# Fitting a nanobody to a rhodanese domain

How does a binder grip a surface where oily side chains lie among charged ones? That is the problem at this site on a rhodanese domain protein from Alphaproteobacteria, where helices and loops place valine, isoleucine, leucine and proline beside acids and lysines. Burying nonpolar surface generally pays, while burying a charge without a partner is costly.

Target sequence: MTIKGATTVDADGVVKLIEANANLVILDNRKEGDYAAGHIEGAVRLIDTDITGPDVLAKHIAAKTNPALFYCNGVKCGRAAAAAGKAIEYGYSKVYYYALGMDEWKAKGLPLVGK

Starting binder, a nanobody of 126 residues: EVQLQASGGGLVQAGGSLRLSCAASGRTEGLHIMAWFRQAPGKEREFVTAIRLFTGSTSYTDSVKGRFTISRDNAKNTVYLEMNSLKPEDTAVYYCATTSSIRARLPNIGDYGFYWGQGTQVTVSS

This is the structural model for those sequences.
């Protein structure tokens, strides 16, 4: 799954982004129950339908050049693609889409917080 | 709780080699980084090297690049430090450390939830 204007990453790519970017904003585009049950360390929940305009993203992503990662549960969840698409529309230049999402993260045994 | 066992230290002449091991046991799920630190007499503990267990990505402090190699055996929850071309300034107690924090930043780990093992003494004679 790809999104024009975004860089698609897998779990290895997410780990590398976290390593390389101390200022990486991680946005969990899932429902509240999923987020509470476990999420990527440092992720802030922001479901795509709450992104009603550029001001919403500006509260989370300080500059248009600040890297931002969007994820949901997997490729069948459209929320991360929708949220990333809005970021691209609003002019963010370093948009990352974690398409395989939490399903892959859990399958690979990577750490969770929030349980 | 996770437990770390460091071993393999000893006395070696300058130019020699040693291999250290760090085995993790107990609560090992989600461990992400295994690292080596060292502390020489009268000095602060310093970062030596680390490996990210998921990716295999490694980092080294400048003074050991080309001489030390970190590697992993994920099936045994163990990392190894091959130390070659040892110098008297490598003399220190070597500590292994680990964390499940994906956001921990090396080498300045502070109190980011790292678990520490007992140290193993490495002494390099001139």
């Amino acid at each position: 799954m790809t999104i024009k204007g975004a860089t698609t990453v897998d779990a290895d790519g997410v780990v590398k982004l976290i390593e390389a970017n101390a200022n990486l904003v991680i946005l969990d585009n899932r429902k509240e129950g999923d987020y509470a049950a476990g999420h990527i360390e440092g992720a802030v929940r922001l479901i795509d339908t709450d992104i009603t305009g550029p001001d919403v993203l500006a509260k989370h992503i300080a500059a248009k050049t600040n890297p931002a990662l969007f994820y949901c549960n997997g490729v069948k969840c459209g929320r991360a693609a929708a949220a990333a698409g809005k970021a691209i529309e609003y002019g963010y230049s370093k948009v990352y889409y974690y398409a395989l999402g939490m399903d892959e993260w859990k399958a690979k045994g990577l750490p969770l917080v929030g349980k | 709780e996770v437990q770390l066992q460091a071993s393999g230290g000893g006395l070696v002449q300058a130019g020699g080699s040693l291999r250290l091991s760090c085995a993790a046991s107990g609560r090992t799920e989600g461990l992400h980084i295994m690292a080596w630190f060292r502390q020489a007499p009268g000095k602060e503990r310093e970062f030596v090297t680390a490996i990210r267990l998921f990716t295999g990505s490694t980092s080294y402090t400048d003074s050991v690049k080309g001489r030390f190699t970190i590697s992993r055996d994920n099936a045994k929850n163990t990392v190894y430090l091959e130390m070659n071309s040892l110098k008297p300034e490598d003399t220190a107690v070597y500590y292994c450390a680990t964390t499940s924090s994906i956001r921990a930043r090396l080498p300045n780990i502070g109190d980011y939830g790292f678990y520490w093992g007992q140290g193993t003494q490495v002494t390099v004679s001139s």

Residues are numbered sequentially along each chain, not by an antibody scheme. Nothing here is measured in a laboratory: every structure and every outcome is a computed prediction. Each variant mutates the current lead, the best binder so far, and is compared with it.

## The CDR2 and CDR3 loops

Is F54L, in CDR2, likely to hurt the interaction with the target?

Result: Yes, it is predicted to hurt. The binder's Phe54 rests against target Lys108 and Leu110, whereas the leucine variant yields no reliable model of the complex. Leucine is also hydrophobic, so the ring's size or flat shape may be what matters. The starting design remains the lead.

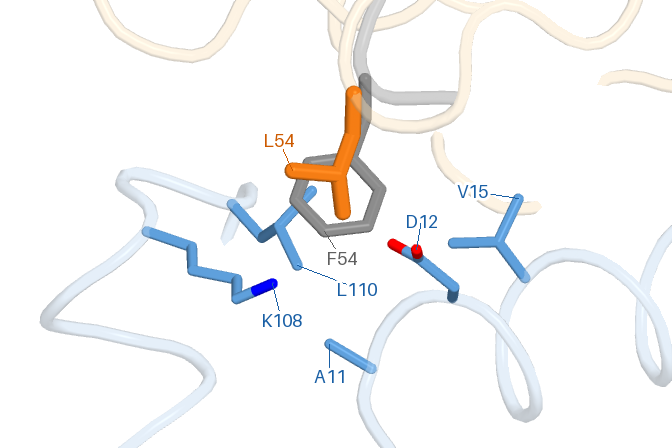
F54L near target Val15, Lys108 and Leu110, with the old side chain in gray, the new one in orange and target residues in blue. Here and below, any dashes link polar atoms that lie close in one sampled model; some don't hold up in repeat predictions, and the text doesn't count them.

Could I102L, in CDR3, weaken the interaction?

Result: Unlikely; predicted binding stays similar. The binder's Ile102 nestles against target Val15, Ile18, Glu41, Trp105 and Pro111, and its backbone hydrogen-bonds to Glu41. Leucine keeps that bond and the packing on Ile18, Trp105 and Pro111, though the binder's Arg105 loses its contact with target Ala22. This hollow seems to accept either aliphatic shape. With nothing gained, isoleucine stays.

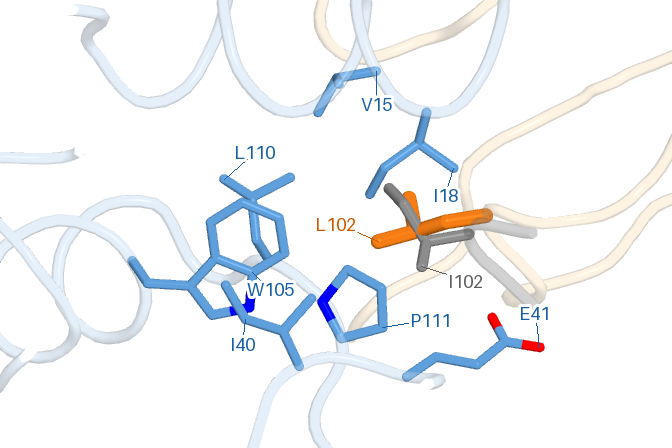
I102L among target Ile18, Glu41, Trp105 and Pro111.

Is the I102D variant better, worse or the same as the current lead?

Result: Worse, by prediction, and without a trustworthy pose. Aspartate would bring a negative charge into the largely nonpolar hollow that isoleucine fills, right beside the target's acidic Glu41. That mismatch probably explains why it fares worse than leucine.

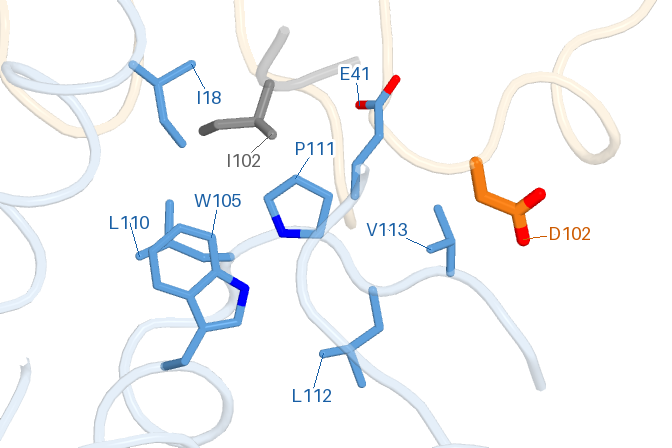
I102D laid onto the lead's pose, near target Ile18, Glu41, Trp105 and Pro111.

In which direction does R52V, in CDR2, push binding?

Result: Sharply upward in the prediction. The binder's Arg52 lies against target Glu19 and forms a salt bridge with it, while valine only grazes that residue. Lost contacts cannot by themselves explain a gain. Perhaps a compact side chain lets the loop sit more comfortably, and an exposed salt bridge often earns little in water. R52V joins the lead.

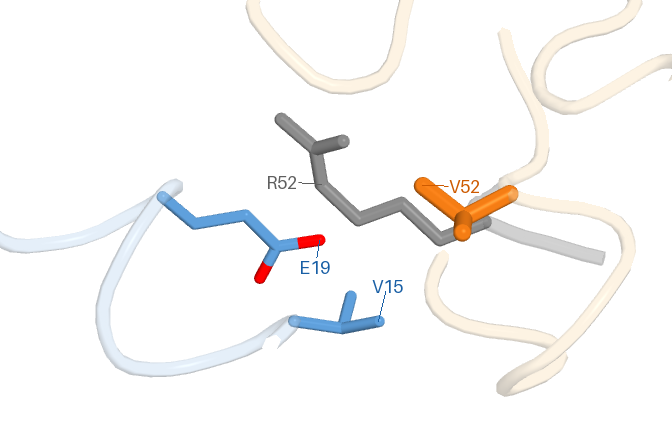
R52V beside target Val15 and Glu19.

## CDR1 and the stretch facing Glu41

After H32Y+R103K, in CDR1 and CDR3, does the binder attach better than before?

Result: Yes, it is expected to attach better. In the current lead, His32 only brushes target Val15 and Pro111. The larger Tyr32 packs against both, reaches target Leu110 and hydrogen-bonds to target Glu19, suiting a surface that is part oily and part polar. The binder's Lys103 still leans on target Glu41 but lacks the backbone hydrogen bond that Arg103 makes. The tyrosine's contacts are suggestive, yet the credit belongs to the pair, and both are carried forward.

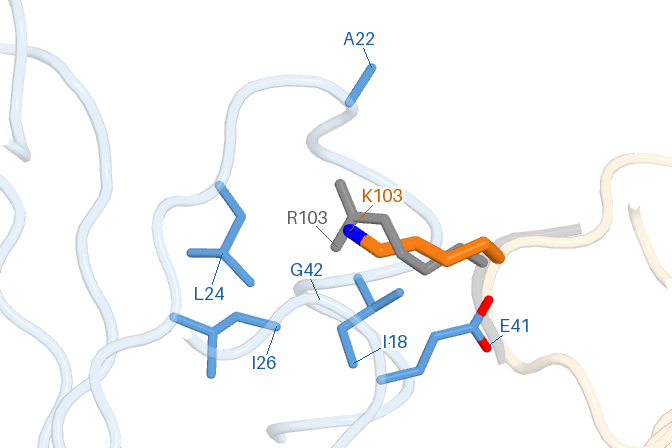
R103K near target Ile18, Ala22 and Glu41.

Is K103D likely to hurt the interaction?

Result: Yes, the predicted loss is large, and no dependable pose emerges. The binder's Lys103 lays a long, positively charged side chain against target Glu41. Aspartate is short and negative, so it probably gives up that packing and adds repulsion. Lysine stays.

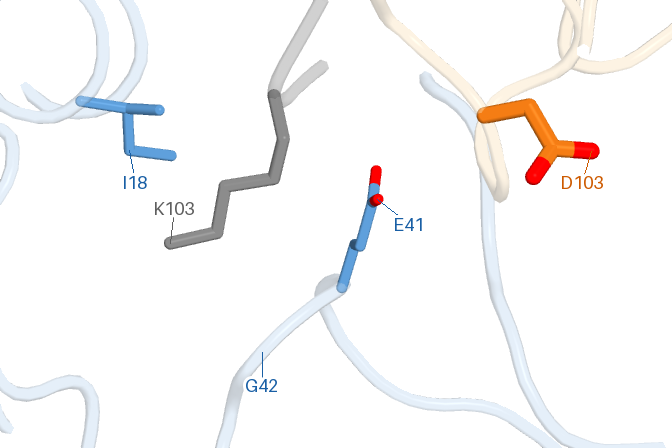
K103D laid onto the lead's pose, near target Ile18, Glu41 and Gly42.

Could S100P, in CDR3, weaken the interaction?

Result: Yes, it is predicted to weaken it. The binder's Ser100 makes only glancing contact with target Glu41 and Pro111, and proline keeps just the touch on Pro111. Elsewhere, the binder's Tyr32 slips off target Leu110. Proline restricts the backbone and removes an amide hydrogen, which may disturb how the loops sit together. The lead is unchanged.

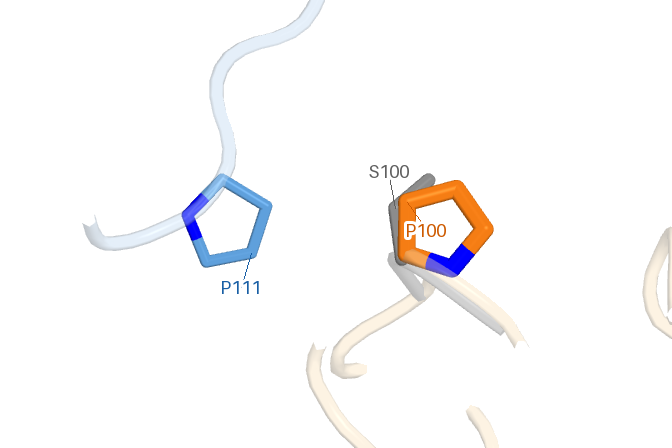
S100P beside target Pro111.

## The target's helices and neighboring loops

Is the F54K variant better, worse or the same as the current lead?

Result: Far worse in the prediction, with no credible placement on the target. In this lead, the binder's Phe54 covers target Ala11, Asp12, Val15, Lys108 and Leu110. Lysine might in principle pair with Asp12, but it would also put a charge against nonpolar groups and near Lys108. As with leucine, losing the broad ring is a plausible cost.

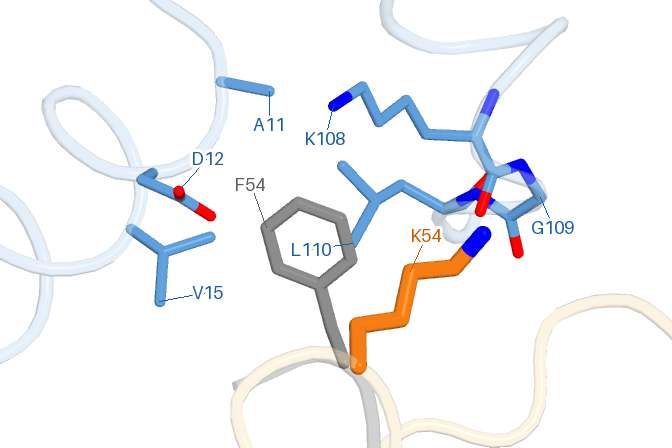
F54K laid onto the lead's pose, among target Asp12, Val15, Lys108 and Leu110.

In which direction does G30R+S101I, in CDR1 and CDR3, push binding?

Result: Steeply downward, by prediction, and the pose becomes uncertain. The binder's Gly30 skims target Gly109, Leu110 and Pro111, where arginine may not find room. Its Ser101 hydrogen-bonds to target Glu41, and isoleucine has no hydroxyl to offer. Either change could be responsible, and neither is kept.

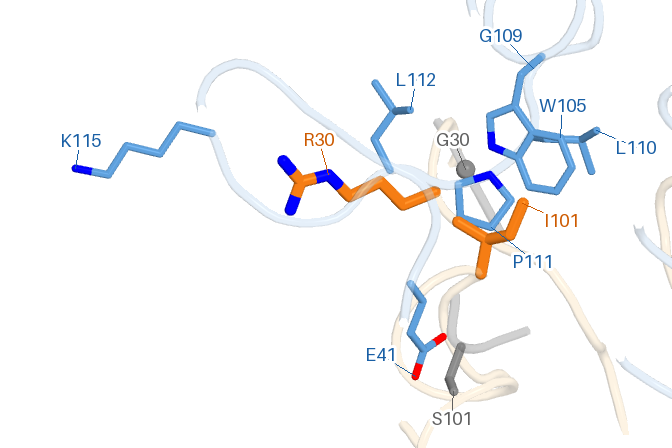
G30R+S101I laid onto the lead's pose, near target Glu41, Gly109, Leu110 and Pro111.

After V52M, does the binder attach better than before?

Result: No, it is expected to attach less well. Valine and methionine each make only a faint contact with target Glu19, so the contacts leave the difference unexplained. Methionine, like arginine, is long and flexible, and valine outdoing both suggests that this CDR2 position suits a short side chain. Valine stays.

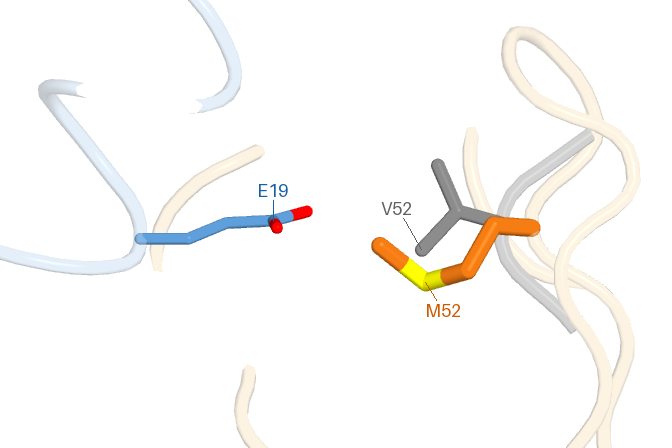
V52M beside target Glu19.

Is S101T likely to hurt the interaction?

Result: Yes, the prediction is that it hurts. The binder's residue 101 hydrogen-bonds to target Glu41 as either serine or threonine, so no missing bond accounts for this. Threonine's extra methyl group may crowd the site or strain the loop. The lead keeps serine.

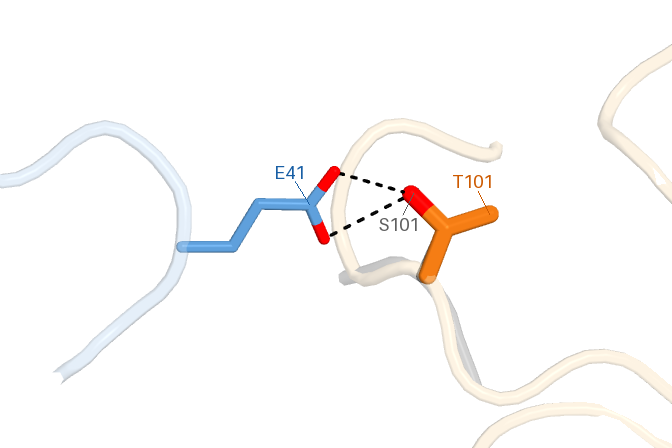
S101T beside target Glu41.

## The surface around Val15

Could Y32P+F54H weaken the interaction?

Result: Yes, predicted binding falls greatly, and the complex cannot be modelled with confidence. Both mutations replace rings that pack on target Val15 and Leu110. Proline at binder position 32 cannot supply tyrosine's hydrogen bond to target Glu19, and histidine at 54 is smaller and more polar than phenylalanine. Their shares of the loss cannot be separated, and both are dropped.

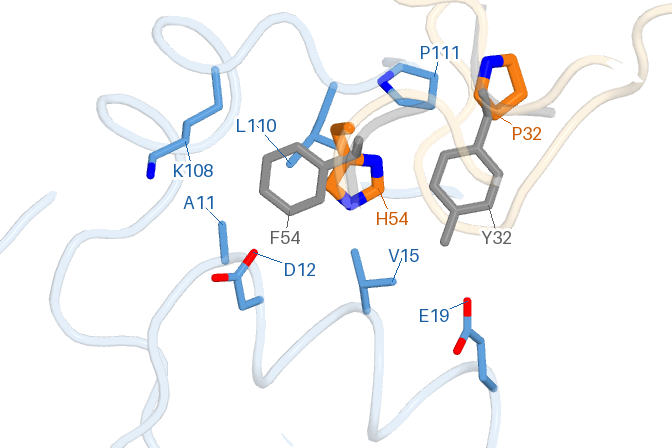
Y32P+F54H laid onto the lead's pose, near target Val15, Glu19, Leu110 and Pro111.

Is the F54L+K103R variant better, worse or the same as the current lead?

Result: Far worse, as computed. The binder's Leu54 keeps phenylalanine's contacts with target Ala11, Asp12, Val15 and Leu110 but misses Lys108. Its Arg103 rests on target Glu41, as lysine does. Nearby, the binder's Thr55 gains packing on target Asp12, while its Tyr32 loses Leu110 and Pro111. Since F54L alone hurts the starting design, leucine is the likelier cause, though this pair does not isolate it. The lead stands.

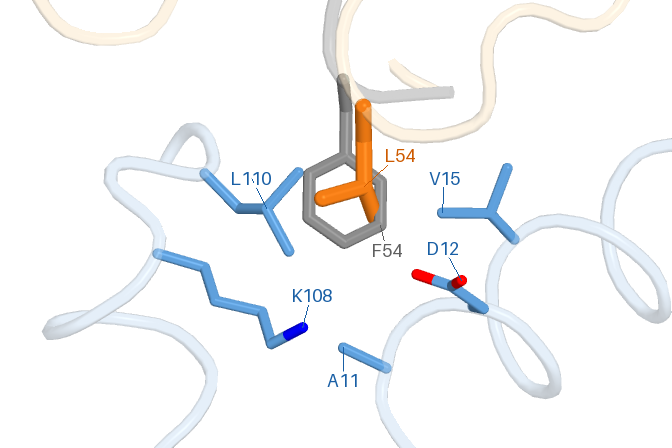
F54L among target Ala11, Asp12, Val15, Lys108 and Leu110.

In which direction does Y32P+S100A push binding?

Result: Strongly downward in the prediction, leaving no reliable pose. Proline again removes the binder's tyrosine ring from target Val15, Leu110 and Pro111, along with its bond to Glu19. Alanine takes the hydroxyl from the binder's Ser100, which only lightly meets the target. Both variants with Y32P fare badly, which casts suspicion on it, but it is never tested alone. Neither mutation is kept.

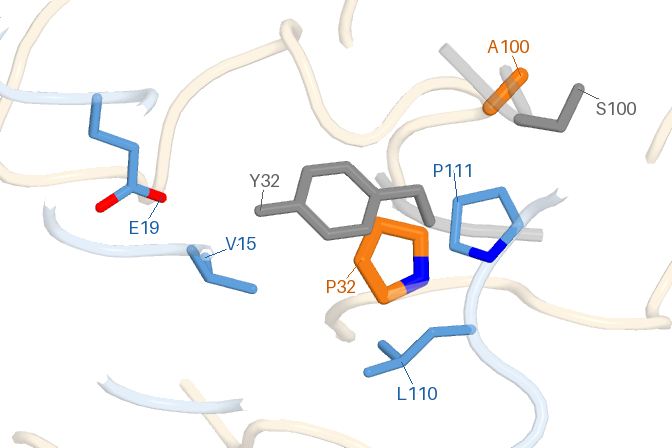
Y32P+S100A laid onto the lead's pose, near target Val15, Glu19, Leu110 and Pro111.

After T55I, in CDR2, does the binder attach better than before?

Result: Yes, it is predicted to attach far better. The binder's Thr55 hardly reaches target Asp12 and Val15, whereas isoleucine packs against both and against Lys16. Its larger hydrocarbon side chain probably covers the valine and the carbon portions of the charged neighbors. The binder's Tyr32 and Val52 also settle onto target Glu19, although Tyr32 loses target Leu110 and the binder's Ile102 loses target Trp105. T55I joins the lead.

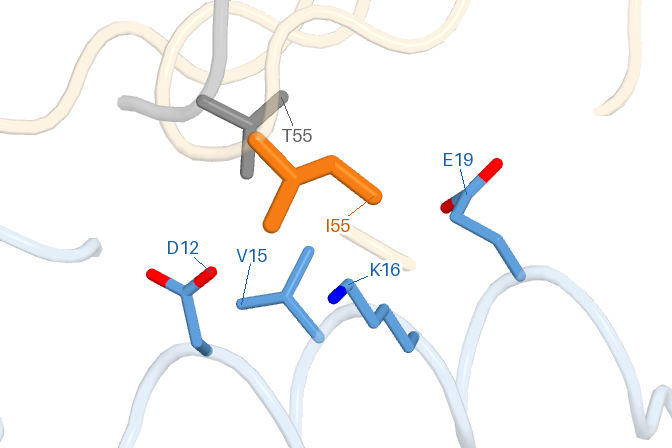
T55I among target Asp12, Val15, Lys16 and Glu19.

## What the target wants

The best design overall carries H32Y+R52V+T55I+R103K. It is predicted to bind far better than the start, and its interface is modelled with confidence.

Final sequence: EVQLQASGGGLVQAGGSLRLSCAASGRTEGLYIMAWFRQAPGKEREFVTAIVLFIGSTSYTDSVKGRFTISRDNAKNTVYLEMNSLKPEDTAVYYCATTSSIKARLPNIGDYGFYWGQGTQVTVSS

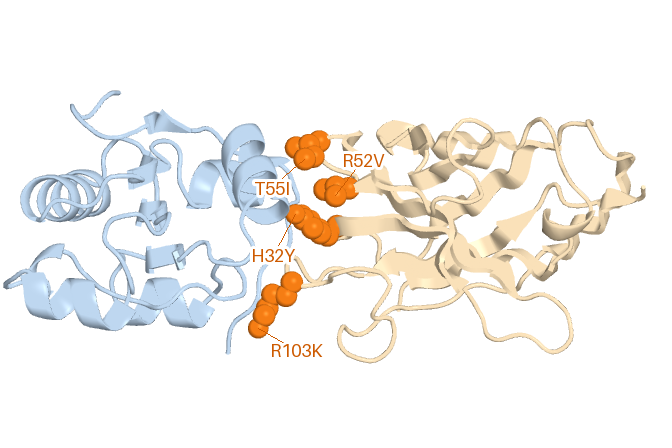
The final complex, with the target in pale blue, the binder in pale orange and the side chains that differ from the start as orange spheres.

The predictions favor nonpolar cover around target Val15. In the binder, that means phenylalanine at 54, reaching from target Ala11 to Lys108 and Leu110, isoleucine at 55 along the helix, and a compact valine at 52. Tyrosine at 32, though introduced only in a pair, combines packing with a hydrogen bond to target Glu19.

Around target Glu41, the predictions favor serine at binder position 101, isoleucine or leucine at 102, and a long, positive side chain at 103. Backbone atoms also hold the modelled interface together: the binder's Gly30 hydrogen-bonds with target Gly109, its Ile102 backbone with Glu41, and its Arg105 with the backbone of Ile18.

The predictions argue against aspartate at binder positions 102 and 103, proline at 100, threonine at 101, long side chains at 52 and the tested replacements for Phe54. Proline at 32, arginine at 30 and isoleucine at 101 are suspect on evidence from pairs alone. Overall, they favor close nonpolar packing with a few well-placed hydrogen bonds, even at the price of a salt bridge.